Q: How does a nanobody grip a site where greasy side chains lie among charged ones? The target is a DUF1636 domain-containing protein from Alphaproteobacteria, and its site mixes aromatic and aliphatic residues with arginines and an aspartate.

The target sequence: MAGRVAVCIGCEGGTALADALGTKMEVERAHCMNACARPVCLSVREEGKAAYLFGDVDPSLAGEVEVFLGLYDAAKKGIITDARALERLRFKLIGRIPA

The starting nanobody: QVQLVESGGGSVQAGGSLRLSCAASGNIDDFLDMGWFRQAPGKEREGVAALNLIFNFAYYADSVKGRFTVSLDNAKNTVYLQMNSLKPEDTALYYCAARYSGPTRDWRSPSGYDYWGQGTQVTVSA

Backbone model:
């Protein structure tokens, strides 16, 4: 089982982010039509775990997204409290949605 | 439902310190941020400091960096604002606030917050 990463490709920069992440992980390309005020948005979710939504993500953060996915996959409920390894990605969280 | 209750306000001379408390009643587990705003007479409410509860880091307005510290006591469901080196310009009604999400970059915008306390007065005399 692995967390599912989705990237909004409806905003400028989304395809570039999806391409950069795709070298490291499986990426779902979403045509999200929600008005994302912090492009590019990506979500990480898995049934039975909390879900996370990030914004302001660009390809330079691909490594940190990979680190997050590793922490997420290891977390039984998807709850991550020690986020220091996420570096700049910590500041990109839009929200956590309960399982 | 969550209720936020501030305490710890008061009067102090410039250079002094105060610690504000914001006790939350209810479940705060999924709040993104809890923090502090202030409003001086004739001015708009402005963000002072906030704590990201999910990833445990703090935001500060430039005017208070190095003087104010925000922290959480999980056991008491209480967020604190330690205010040191107080200045007359810090005089204001201080509000505790909380939000479930940050859809915009600006943590300082009051319109992004879902729950508010009633406020506690801080007065700093010269």

A: In principle it must cover the nonpolar surface while leaving polar groups with partners or water. All structures here are computed, and every effect on binding is a model's judgment of the predicted interface, not a measurement. Numbering runs sequentially along each chain, without an antibody scheme.

Q: What does D29V+I54V do? In CDR1, D29 grazes the target's R96, and in CDR2, I54 rests on target L93 and R96.

A: The calculation strongly disfavors it and finds no reliable pose. Losing a charge near the arginine or shortening the isoleucine could each be responsible.

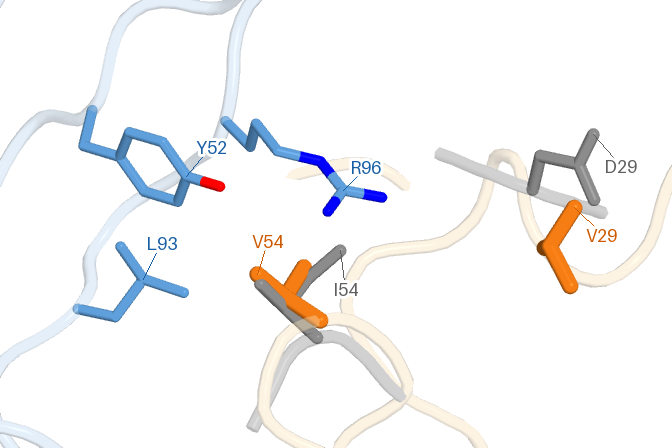
I54V and D29V near target Y52, L93 and R96, with old side chains gray, new ones orange and target residues blue. Here and below, any dashes link polar atoms that lie close in one sampled model; the text counts only contacts that most of the models share.

Q: And D29Q+I54M, at those same contacts with target L93 and R96?

A: This is also heavily disfavored, with no dependable placement. Both variants remove the aspartate's charge and reshape residue 54, so the causes stay entangled.

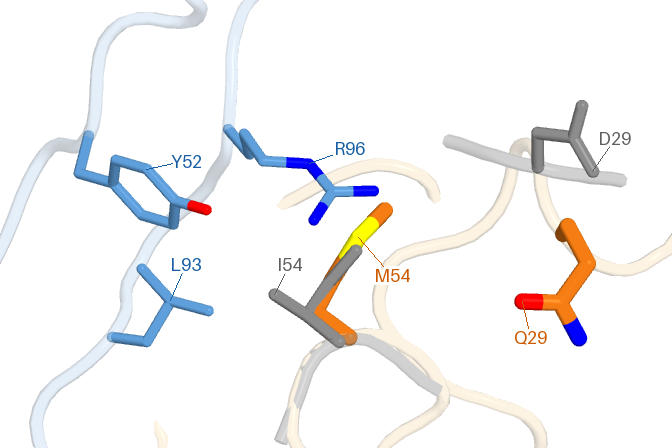
I54M and D29Q beside target Y52, L93 and R96.

Q: What about L32M+R105P? L32 in CDR1 touches target L93, while R105 in CDR3 lies against target R38 and forms a salt bridge with target D56.

A: The pair is disfavored. M32 touches target I94 instead, P105 has no stable contact, and the binder's G102 loses its backbone hydrogen bond to R38. Either mutation might account for the result.

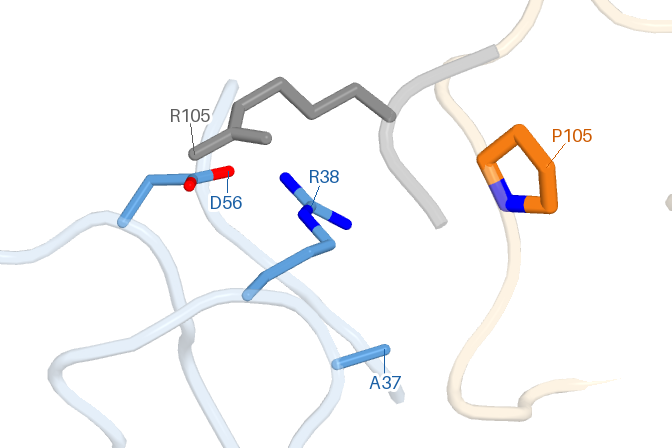
R105P with target A37, R38 and D56.

Q: F55 in CDR2 nestles among target Y52, F54, I80, A83, L86, R90 and L93. How does F55Q fare?

A: It is strongly disfavored, and the model cannot settle on a pose. This single mutation suggests that a polar amide is a poor substitute for a phenyl ring in a largely hydrophobic pocket.

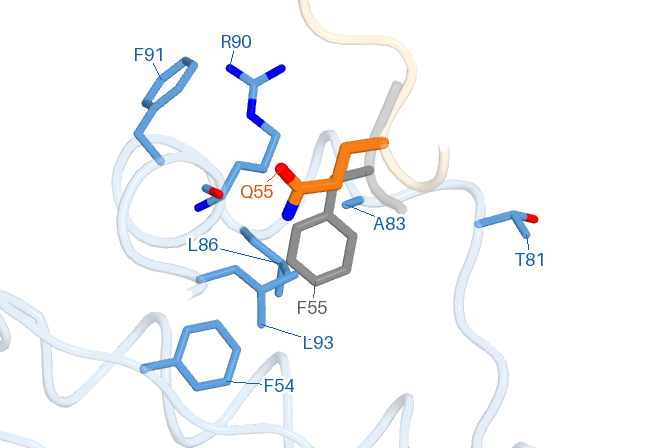
F55Q overlaid on the earlier pose, near target F54, A83, L86, R90 and L93.

Q: Take A58S+P103E+R105S+G112A. A58 and G112 have no stable target contact, P103 brushes target A37, R38 and I94, and R105 has its salt bridge to target D56.

A: The calculation favors this variant, which becomes the working design. E103 packs against A37 and I94, and S105 hydrogen-bonds to R38, while S58 and A112 stay out of contact. The binder's L32 reaches I94 and its T104 bonds to the backbone of target F91, though G102 loses its bond to R38. Less positive charge near R38 may help, but no single mutation can be credited.

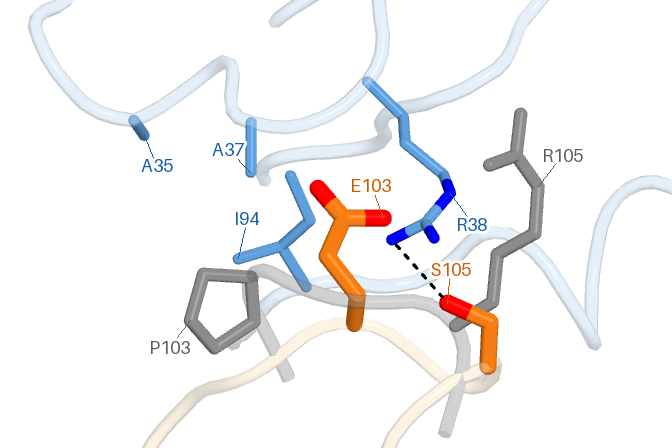
P103E and R105S near target A35, A37, R38 and I94, with the old binder overlaid on the new pose.

Q: With S105 now hydrogen-bonded to target R38, what comes of S105P?

A: It is favored and carried forward. P105 packs against R38, and G102 regains its bond there. The binder's F55 reaches target F68 and its Y59 meets target F91, while D29 loses a backbone bond to target R96, and L32 and S101 slip from target I94. Proline may steady this version of the loop. Its earlier showing came with L32M and different neighbors, so context could matter.

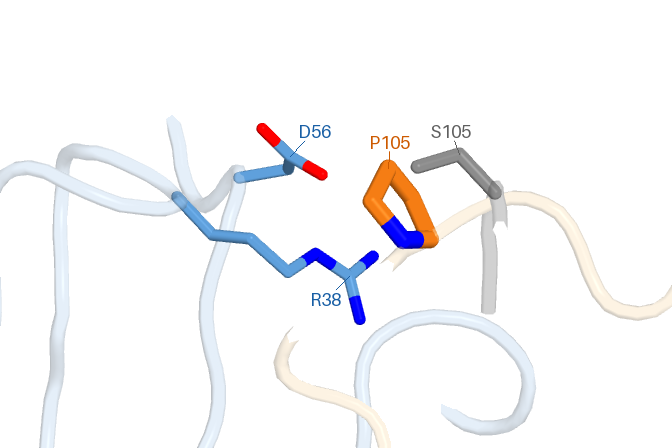
S105P beside target R38 and D56.

Q: How about I54V+P105Q, where I54 sits on target L93 and R96, and P105 on target R38?

A: Disfavored, although both new residues keep those partners. Elsewhere, the binder's N56 loses its hydrogen bond to the backbone of target T81, F55 leaves F68, and Y59 leaves F91. Gains by D29, L32 and T104 apparently fail to compensate for a looser CDR2.

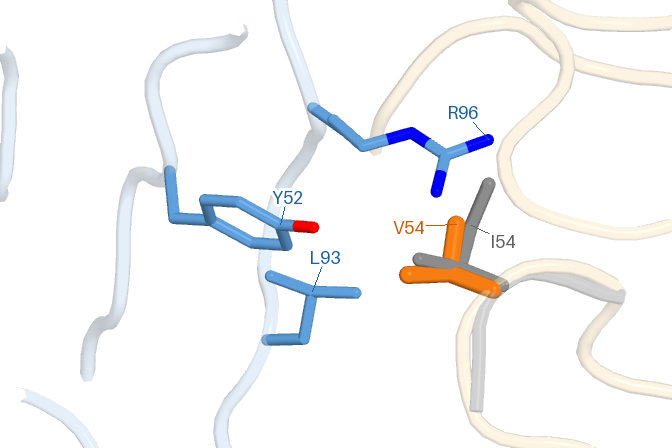
I54V with target Y52, L93 and R96.

Q: L32 touches target L93, and N56 bonds to the target's T81 backbone. What does L32F+N56P give?

A: A variant the calculation disfavors by a wide margin. F32 spreads over target L93, I94 and G95, but P56 only skims T81. Proline cannot donate a hydrogen bond and restricts the backbone next to F55, a plausible cost, though the bulkier F32 may contribute.

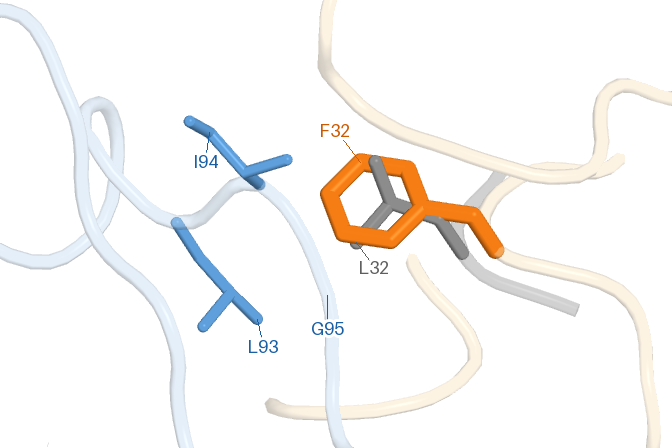
L32F against target L93, I94 and G95.

Q: Consider D30N+Y100A+G102R+P105R. D30 and Y100 lightly touch target P98 and I94, respectively. G102's backbone bonds to target R38 and to the I94 backbone, and P105 rests on R38.

A: The set is strongly disfavored and yields no trustworthy pose. New arginines near R38 could bring repulsion and crowding, but the other mutations cannot be cleared.

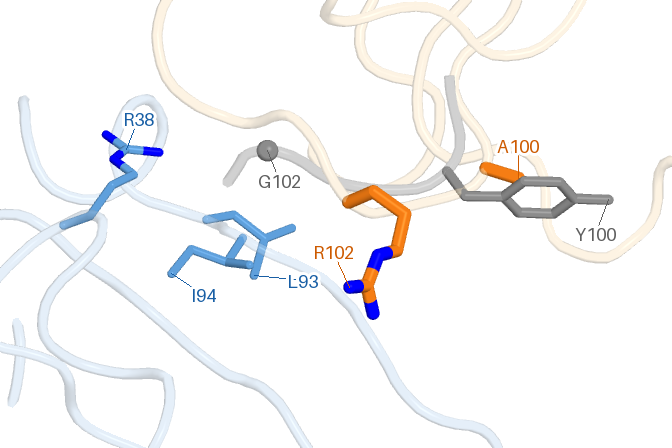
G102R and Y100A overlaid on the earlier pose, near target R38, L93 and I94.

Q: What of F55I+N56Y, which changes the ring in the hydrophobic pocket and the asparagine bonded to target T81?

A: Again the calculation is sharply against it, and the placement is uncertain. Isoleucine is nonpolar but may fill the pocket poorly, and tyrosine may be too large to reproduce asparagine's bond.

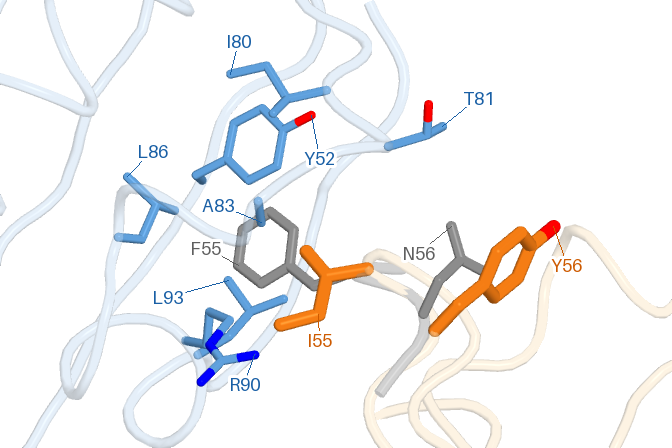
F55I and N56Y overlaid on the earlier pose, near target Y52, I80, T81, L86 and L93.

Q: S109 in CDR3 has no lasting contact with the target. Does S109R matter?

A: It is neither favored nor disfavored to any real extent, and serine stays. The arginine finds no partner either, probably because it lies away from the interface.

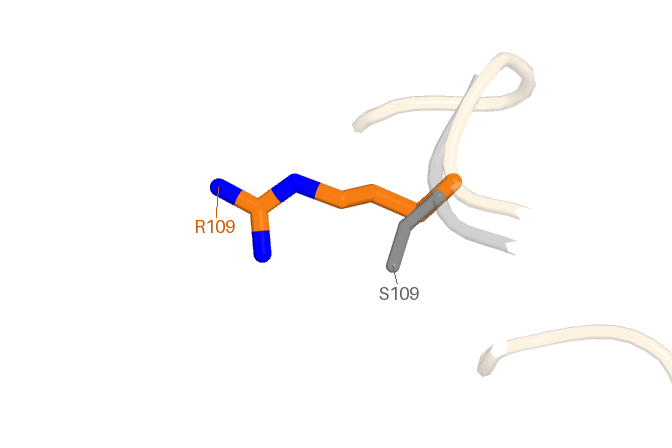
S109R, with no target residue close enough to draw.

Q: And L32V+I54V+F55L+Y59M? L32 and I54 share target L93, I54 also meets target R96, F55 fills the pocket, and Y59 touches target F91.

A: This combination is disfavored. V32 only grazes its neighbors, V54 adds target Y52, M59 keeps F91, and N56 loses its bond. L55 retains target I80, A83, R90 and L93 but misses Y52, F54, F68 and L86. An underfilled pocket is one likely contributor.

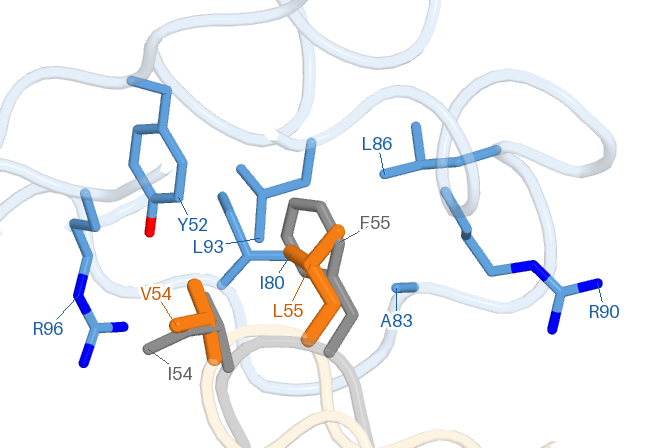
F55L and I54V among target Y52, I80, A83, L86, R90, L93 and R96.

Q: Y100 just brushes target I94, and T104 currently holds no stable contact. How does Y100L+T104D do?

A: The calculation favors it, making it the working design. L100 still just brushes I94 and D104 has no steady partner, so the contacts do not explain the gain.

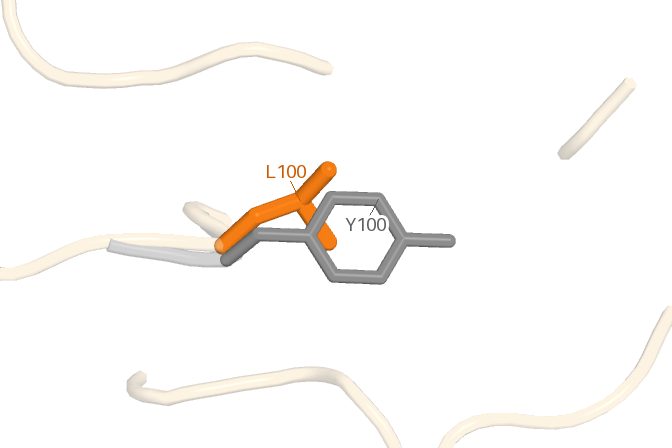
Y100L, with no target residue within drawing range.

Q: G102 uses its backbone to bond with target R38 and I94. What happens with G102S?

A: It comes out disfavored. Serine keeps both bonds and adds bonds to R38 and the target's L93 backbone. The binder's S101 now packs against I94, while Y59 loses target F91. Extra hydrogen bonds need not improve a design: perhaps a side chain here strains the loop or shifts the binder.

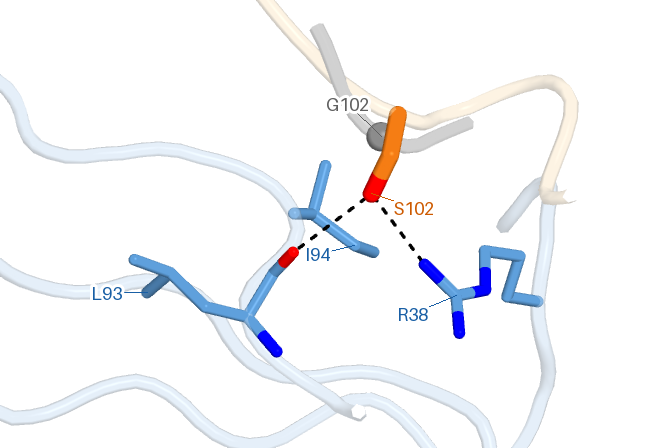
G102S beside target R38, L93 and I94.

Q: What about L32I+F57W, with L32 on target L93 and CDR2's F57 on target R90 and F91?

A: It is heavily disfavored, with no convincing pose. Tryptophan may be too large for that surface, or isoleucine's branching may fit badly beside L93.

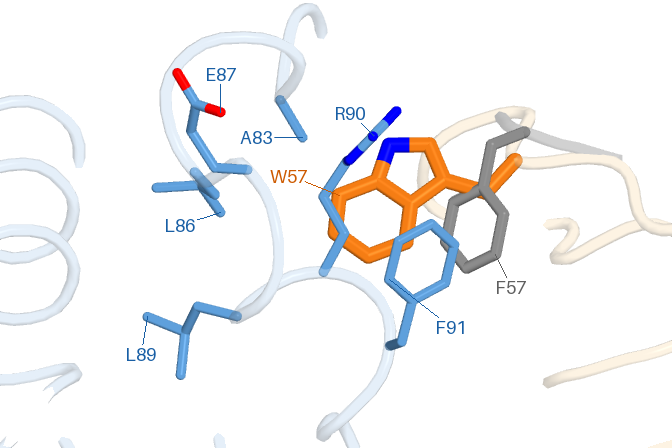
F57W overlaid on the earlier pose, near target L86, E87, R90 and F91.

Q: How does I54G+F57S+G102F+E103T fare? I54 covers target L93 and R96, F57 covers target R90 and F91, G102 makes its backbone bonds, and E103 lightly touches target A37, R38 and I94.

A: The calculation strongly disfavors it and cannot place it reliably. It strips nonpolar bulk from CDR2 and puts a ring where CDR3 approaches the target closely, and either could be costly.

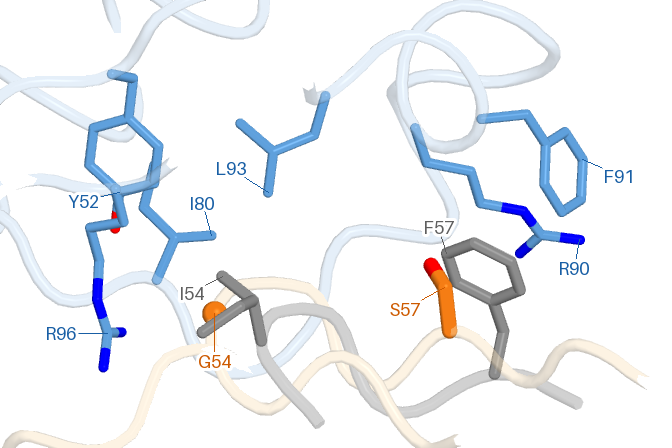
I54G and F57S near target R90, F91, L93 and R96.

Q: And S101M+P105S, where S101 skims target I94 and P105 leans on target R38?

A: This one is favored and kept. M101 packs against target I94 and G95, S105 stays against R38, and L32 regains I94, though F55 and Y59 leave target F68 and F91. Serine at 105 was previously outdone by proline, so methionine covering the target's strand is the likelier source of the gain, but it is not tested alone.

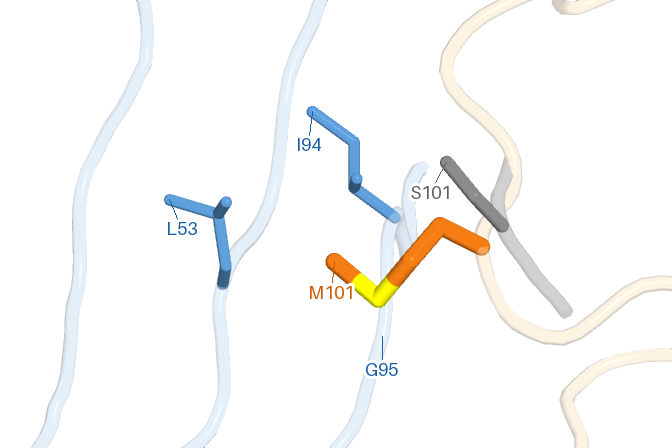
S101M near target L53, I94 and G95.

Q: Which design comes out best overall?

A: That last variant, which carries A58S+Y100L+S101M+P103E+T104D+R105S+G112A relative to the start. The calculation favors it greatly over the starting nanobody and is confident in its interface.

Its sequence: QVQLVESGGGSVQAGGSLRLSCAASGNIDDFLDMGWFRQAPGKEREGVAALNLIFNFSYYADSVKGRFTVSLDNAKNTVYLQMNSLKPEDTALYYCAARLMGEDSDWRSPSAYDYWGQGTQVTVSA

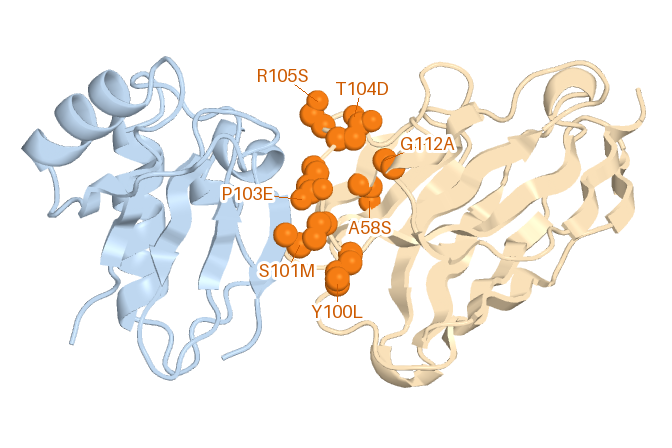
The final complex, with the target pale blue, the binder pale orange and side chains that differ from the start as orange spheres.

Q: What does this target want from a binder?

A: The predictions favor phenylalanine at binder position 55, in the pocket of target Y52, F54, A83, L86, R90 and L93. Around it, the best design keeps I54 on target L93 and R96, N56 bonded to the T81 backbone, and F57 on R90 and F91. In CDR1, L32 covers target L93 and I94, D29 bonds to R96 through its backbone, and D30 forms a salt bridge with R96. Support for these neighbors comes only from combined mutations.

In CDR3, the predictions favor glycine at 102 for backbone bonds to target R38 and I94, probably a nonpolar side chain at 101, and a compact serine or proline at 105. The starting salt bridge to target D56 appears dispensable. They argue against a polar residue at 55 and even a small side chain at 102, and more tentatively against aliphatic residues at 55, proline or tyrosine at 56, and added arginines near target R38.